The target is the KEOPS complex Pcc1-like subunit from Euryarchaeota.

Target sequence: MIKMDRKIKLKIYTPNKDIVYKALKMEIDSAPYKKTSTIFENNEDFLYLQISSKDLSALRGTFNSYMNWLKVIMENLDE

Starting nanobody (VHH) sequence: QVQLVESGGGLVQAGGSLRLSCAASGFTSSKGEEWWYRQAPGKEREWVAAITSDDGRTWYADSVKGRFTISRDNAKNTVYLQMNSLKPEDTAVYYCNVIGADRYGLPASYWGQGTQVTVSA

The predicted pose of the binder on its target:
Amino acid sequence: MIKMDRKIKLKIYTPNKDIVYKALKMEIDSAPYKKTSTIFENNEDFLYLQISSKDLSALRGTFNSYMNWLKVIMENLDE
Amino acid sequence: QVQLVESGGGLVQAGGSLRLSCAASGFTSSKGEEWWYRQAPGKEREWVAAITSDDGRTWYADSVKGRFTISRDNAKNTVYLQMNSLKPEDTAVYYCNVIGADRYGLPASYWGQGTQVTVSA
């Protein structure tokens, strides 16, 4: 049985778009999550983040990991 | 154990220059940004400059743009902050910081103990 991918899509608005993008991108690129796929783009107005998986537990775990990194990065920038 | 050691602080007259160093050791897994912060007496800590460990891109707070330069010597695992055209308002304790993973893979922020910079009129 083949299930459709579930997706989480986020727009992240920050006055420090370039540095937040680079910092989180480094963590995304080094992440060992084999059951999820991630799109992360530095658009003109916001950062776009999409996480996809057929496995809901993997989807939630990957999302939580990225949010933990985002929190530390934003705290360093006094956001 | 992760250690960050700042050095290079001191007393300098307005218009002068100082170069701060941050030597890092003890990282078991670190992929991240290296930062300089400062905290003046009675004020909140504020970030000053950042550099990325992979490609060396840099960012600066508006208050220091054009006067401060962050750089990295990868062979020495050391980050520098070159501070030119110093003003009395740059007086602060300067800290270096690294964001990295702890032993459990969770994000953590690591801080040095700081180096004092005092700029006299």

Every structure and binding effect described here is predicted by computation rather than measured.

## Round 1: W35I+T52S

The binder's W35, in CDR1, lies against target I19, N76 and L77, while T52, in CDR2, touches target K22 and M26. With W35I+T52S, computed binding goes down, and the starting design remains the current lead. The variant cannot be placed reliably. Both side chains shrink, which may cost buried surface.

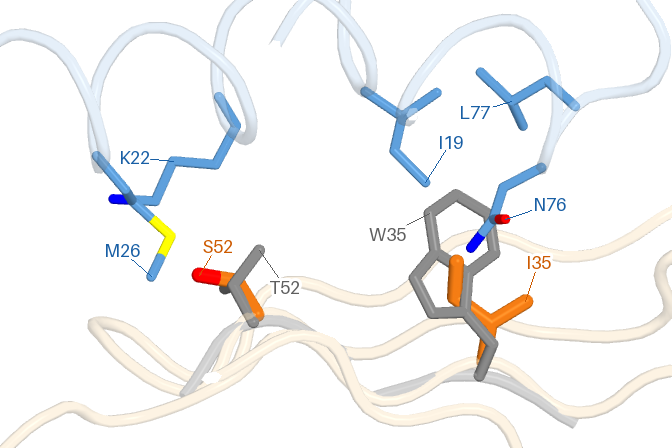
W35I+T52S near target I19, K22, M26, N76 and L77, with old side chains gray, new ones orange and target residues blue. Dashes in these pictures mark polar contacts in a single prediction; the text counts only contacts that most of the models share.

## Round 2: D55E+G100L

D55 in CDR2 forms a salt bridge with target K22, and G100 in CDR3 grazes target W69. Predicted binding is reduced by D55E+G100L. No dependable structure results, so a misplaced charge or a crowded loop can only be guessed at.

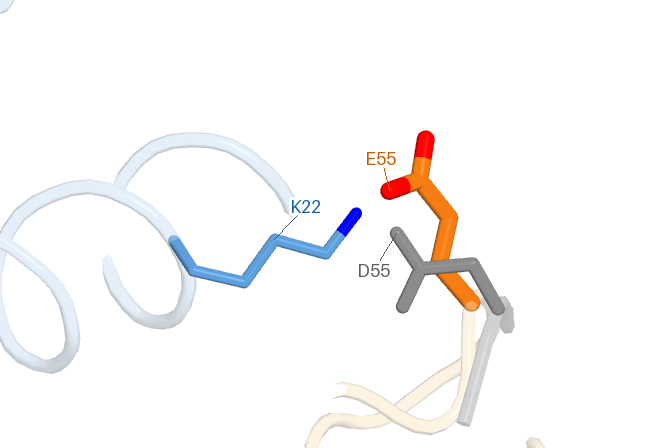
D55E beside target K22.

## Round 3: E33D+D54T

E33 in CDR1 touches target A23, while D54 in CDR2 pairs with target K22 and rests on M26. E33D+D54T lowers computed binding. The new contacts are uncertain, but aspartate has a shorter reach and threonine cannot form a salt bridge, and either could matter.

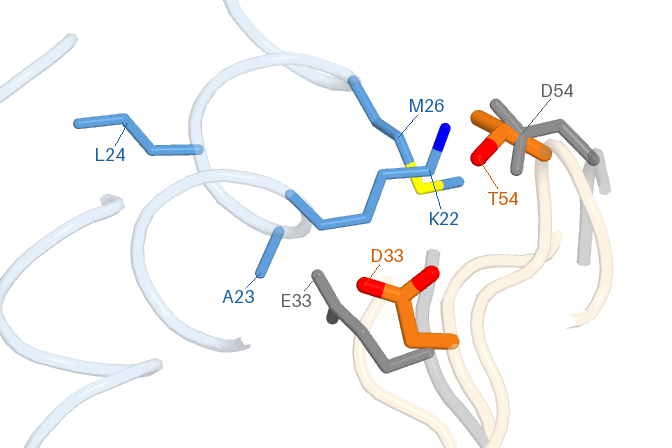
E33D+D54T with target K22, A23, L24 and M26.

## Round 4: D54A+I99L

D54A removes the charge facing target K22. I99L reshapes a CDR3 side chain that sits against target W69, V72, I73 and N76. Computed binding goes down. Without a trustworthy pose, the effects of lost charge and altered branching cannot be separated.

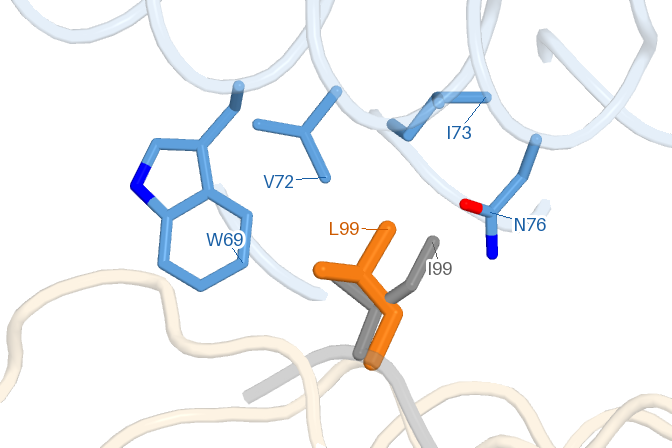
I99L with target W69, V72, I73 and N76.

## Round 5: E33Q

E33Q turns the binder's acid beside target A23 into an amide of similar size. Predicted binding is improved, and this variant becomes the current lead.

Q33 hydrogen-bonds to the backbone of target A23 and also touches M26 and W69. The likely reason is that an amide can donate a hydrogen bond to a backbone carbonyl, which a charged glutamate cannot. Elsewhere, framework R45 gains a salt bridge to target D78 and framework W47 reaches target I19, while the binder's D54 and D55 give up their salt bridges to target K22.

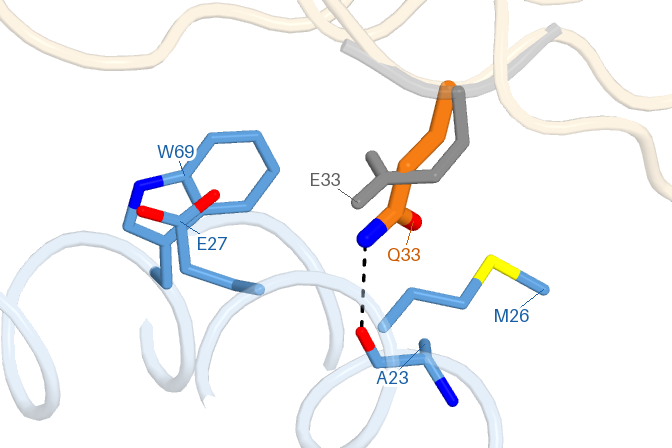
E33Q among target A23, M26, E27 and W69.

## Round 6: G32R+A101L

In the current lead, neither G32 in CDR1 nor A101 in CDR3 has a lasting target contact. With G32R+A101L, computed binding goes up, and both replacements are carried forward. R32 finds no steady partner and L101 only brushes target W69, so the contacts do not explain the gain.

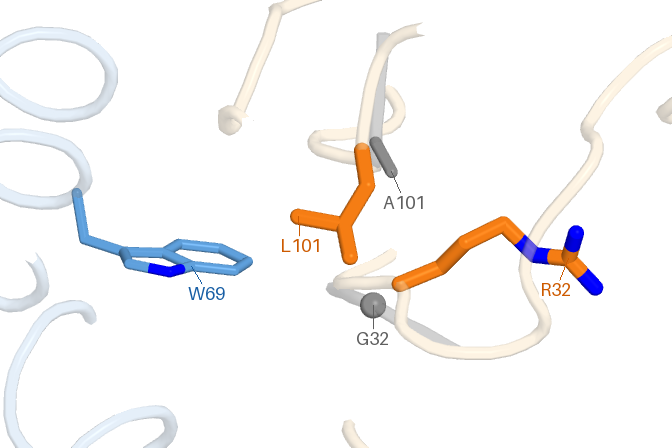
G32R+A101L with target W69.

## Round 7: Q33L

Q33L puts a nonpolar side chain where the binder's glutamine bonds to the target A23 backbone and touches M26 and W69. Predicted binding is sharply reduced. The variant has no reliable placement, but leucine cannot make that hydrogen bond, which supports the idea that a donor matters here.

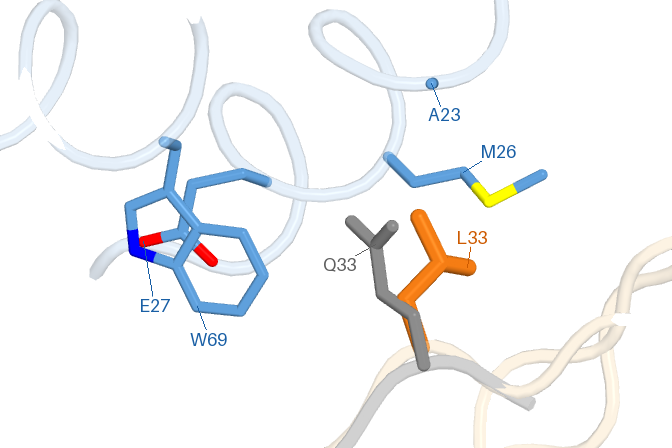
Q33L near target A23, M26, E27 and W69.

## Round 8: Q33L+I99L

Q33L, at the binder's link to target A23, now comes with I99L, where isoleucine touches target W69, V72 and I73. Computed binding goes far down. The binder shifts: L33 touches target A23 without a hydrogen bond, L99 keeps target V72 and I73, and neither reaches W69. Since Q33L alone is so costly, the share of I99L is unknown.

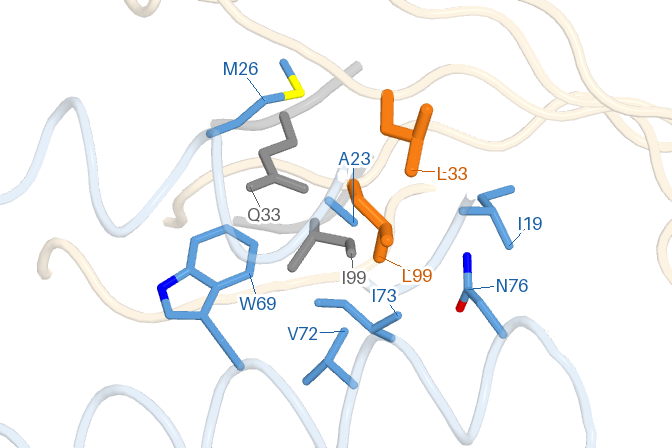
Q33L+I99L with target I19, A23, M26, W69, V72, I73 and N76.

## Round 9: W59R+N97S

W59 in CDR2 covers target K22 and M26, and N97 in CDR3 hydrogen-bonds to target N76. W59R+N97S greatly reduces predicted binding. R59 retains only target M26, and S97 scarcely reaches N76. Arginine probably suits a neighboring lysine less well than a flat ring does, and serine may be too short to bond.

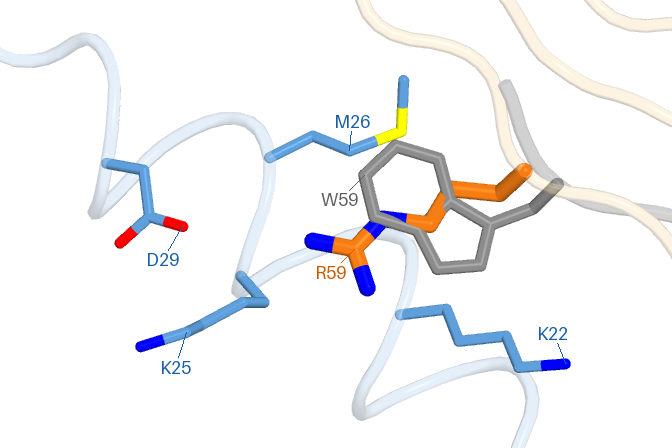
W59R near target K22, K25, M26 and D29.

## Round 10: R57L+S109D

R57 in CDR2 makes a salt bridge with target D29, while S109 in CDR3 hydrogen-bonds to target N76. After R57L+S109D, computed binding goes down. L57 just skims target M26, and D109 lies against target V72 and N76 without the hydrogen bond. Losing either polar interaction could account for the drop.

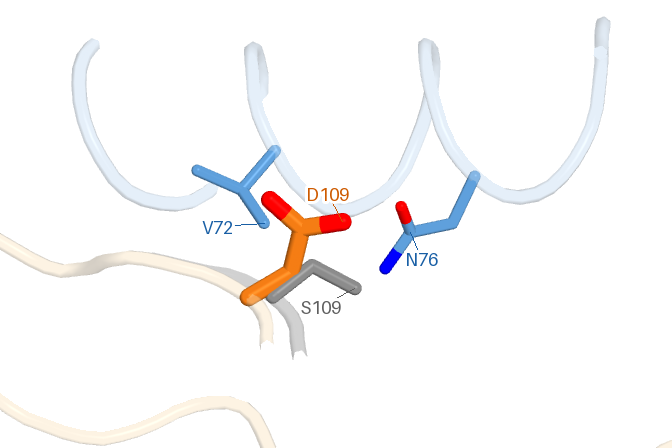
S109D beside target V72 and N76.

## Round 11: I99Q+P107L

Both replacements are in CDR3, where I99 contacts target W69, V72 and I73, and P107 contacts target N68, W69 and V72. Predicted binding is much reduced. The pose is unresolved, though glutamine plausibly fits this nonpolar patch poorly, and removing proline may loosen the loop.

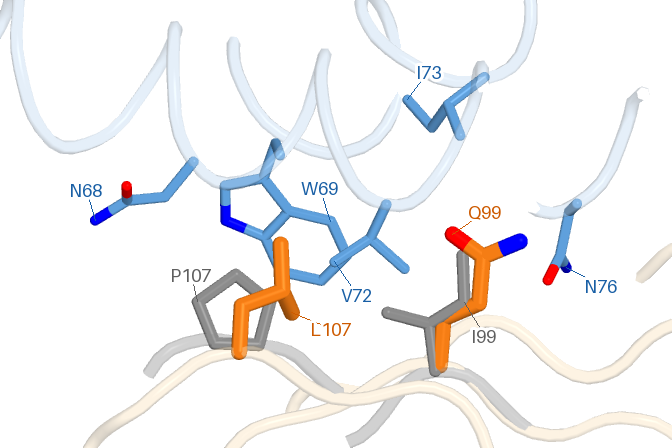
I99Q+P107L with target N68, W69, V72, I73 and N76.

## Round 12: R57H+P107Q

R57H+P107Q changes the binder's partner for target D29 and its proline over target N68, W69 and V72. Computed binding goes down steeply. H57 holds no steady contact, Q107 keeps target N68 and W69 but not V72, and binder Q33 parts from W69. The missing salt bridge and thinner nonpolar contact may both contribute.

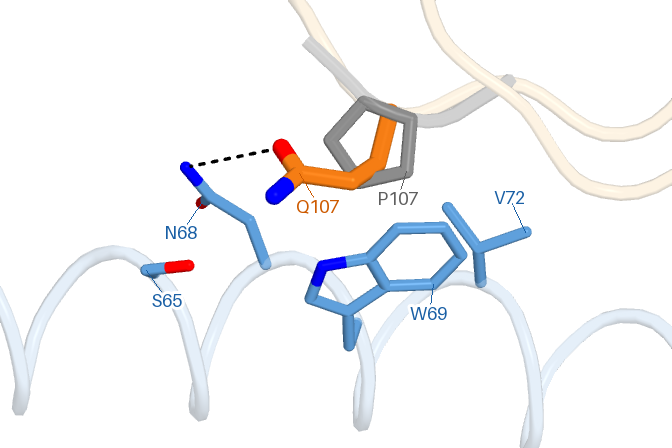
P107Q near target S65, N68, W69 and V72.

## Round 13: I99T

I99T sets a smaller, more polar binder residue against target W69, V72 and I73. The result is a large reduction in predicted binding. T99 touches only V72, binder Q33 loses target W69, and binder K31 loses its salt bridge to target E27. This single replacement suggests that the patch needs isoleucine's nonpolar bulk.

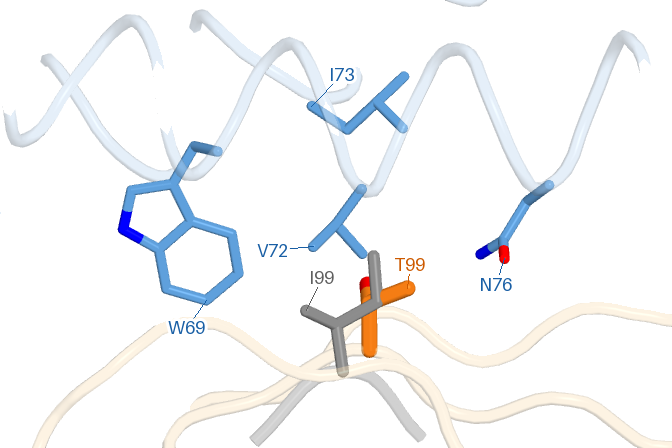
I99T with target W69, V72, I73 and N76.

## Round 14: K31R+N97H

K31 in CDR1 pairs with target E27, and the binder's N97 hydrogen-bonds to target N76. With K31R+N97H, computed binding goes far down. No convincing pose emerges. Arginine preserves the charge, so the bulkier histidine is a suspect, but neither replacement is tested alone.

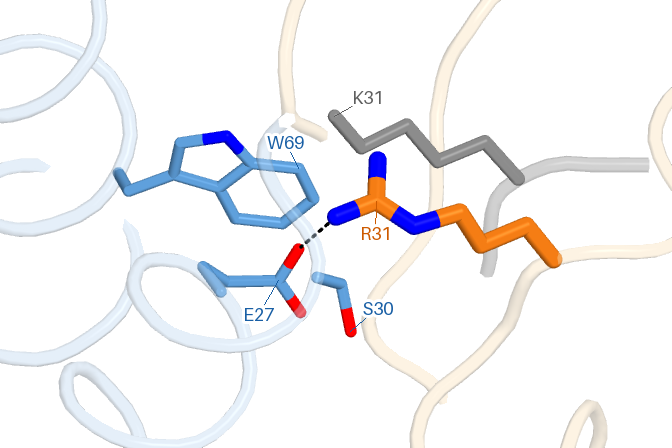
K31R near target E27, S30 and W69.

## Round 15: P107R

P107R brings a long, charged side chain to the binder's contact with target N68, W69 and V72. Predicted binding is strongly reduced. R107 keeps those neighbors and adds a hydrogen bond to target S65, while binder Q33 gains one to target E27 but leaves W69. The added bonds may not repay the cost of partly burying a charge.

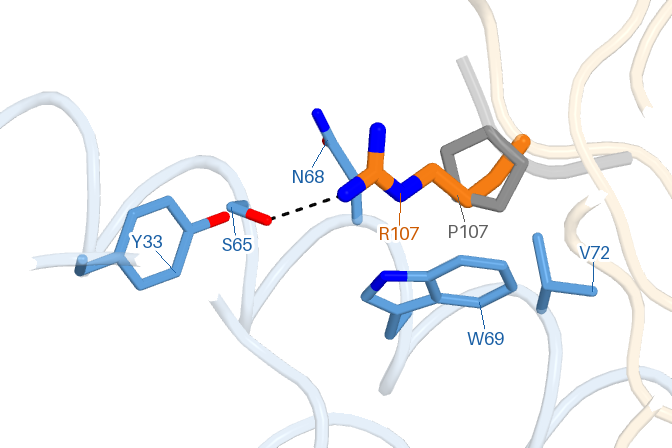
P107R with target Y33, S65, N68, W69 and V72.

## Round 16: K31I+P107F

K31I replaces the binder's lysine paired with target E27, and P107F replaces its proline on target N68, W69 and V72. Computed binding goes up, making this variant the current lead.

I31 has no stable contact, while F107 lies against target E27, N68 and W69 and hydrogen-bonds through its backbone to N68. Binder R32 takes over the salt bridge to target E27, binder W35 reaches target I73, and binder D54 bonds to target S30. An aromatic ring beside W69 is a plausible benefit, although the credit cannot be divided.

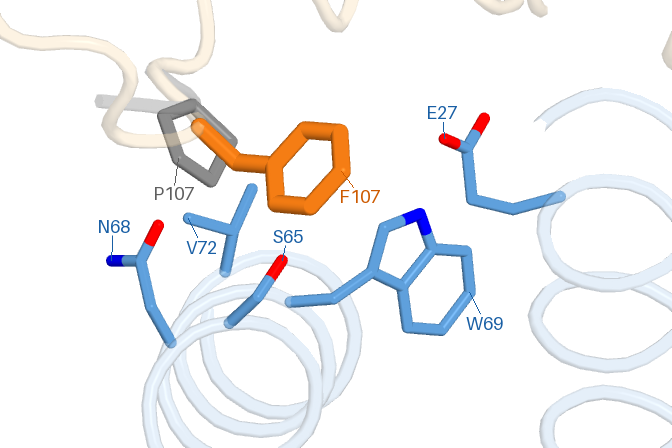
P107F among target E27, S65, N68, W69 and V72.

## Round 17: F107E+S109L

F107E+S109L exchanges the binder's ring on target E27, N68 and W69 for an acid, and its hydroxyl bonded to target N76 for a nonpolar group. Predicted binding is heavily reduced, so the current lead stands. E107 touches target N68, W69 and V72, and L109 touches target V72, E75 and N76, but neither position keeps its hydrogen bond. Binder R45 also loses its bond to the target N76 backbone. These losses, with a charge next to target W69, probably explain the fall.

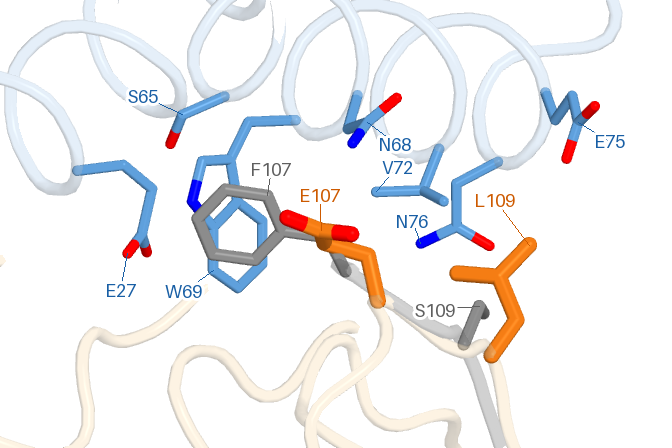
F107E+S109L with target E27, S65, N68, W69, V72, E75 and N76.

## What the predictions favor

The best design carries K31I+G32R+E33Q+A101L+P107F. Its predicted binding is greatly improved over the start, and its interface is modelled with moderate confidence.

Final sequence: QVQLVESGGGLVQAGGSLRLSCAASGFTSSIRQEWWYRQAPGKEREWVAAITSDDGRTWYADSVKGRFTISRDNAKNTVYLQMNSLKPEDTAVYYCNVIGLDRYGLFASYWGQGTQVTVSA

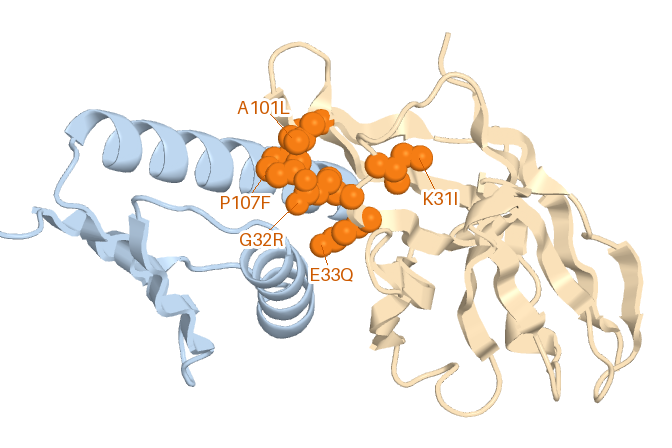
The final complex, with the target pale blue, the binder pale orange and side chains that differ from the start as orange spheres.

The predictions favor a binder that covers the nonpolar faces of the target's helices and pairs with the polar groups around them. The clearest evidence is for glutamine at binder position 33, bonding to the target A23 backbone, and isoleucine at 99, against target V72. At binder position 107, beside target N68 and W69, the better designs have proline or phenylalanine, the latter tested only with K31I.

Paired replacements give weaker support for keeping the binder's W35 and W59 over target I19, K22, A23 and M26, its small polar N97 and S109 at target N76, and its D54 and R57 near target S30. The salt bridge to target E27 can come from binder position 31 or 32.

The clearest things to avoid in the binder are leucine at 33, threonine at 99 and arginine at 107. Acids at 33 and other polar side chains at 99 or 107 also look unfavorable. Extra contacts alone do not ensure better predicted binding when a side chain's chemistry clashes with the surface beneath it.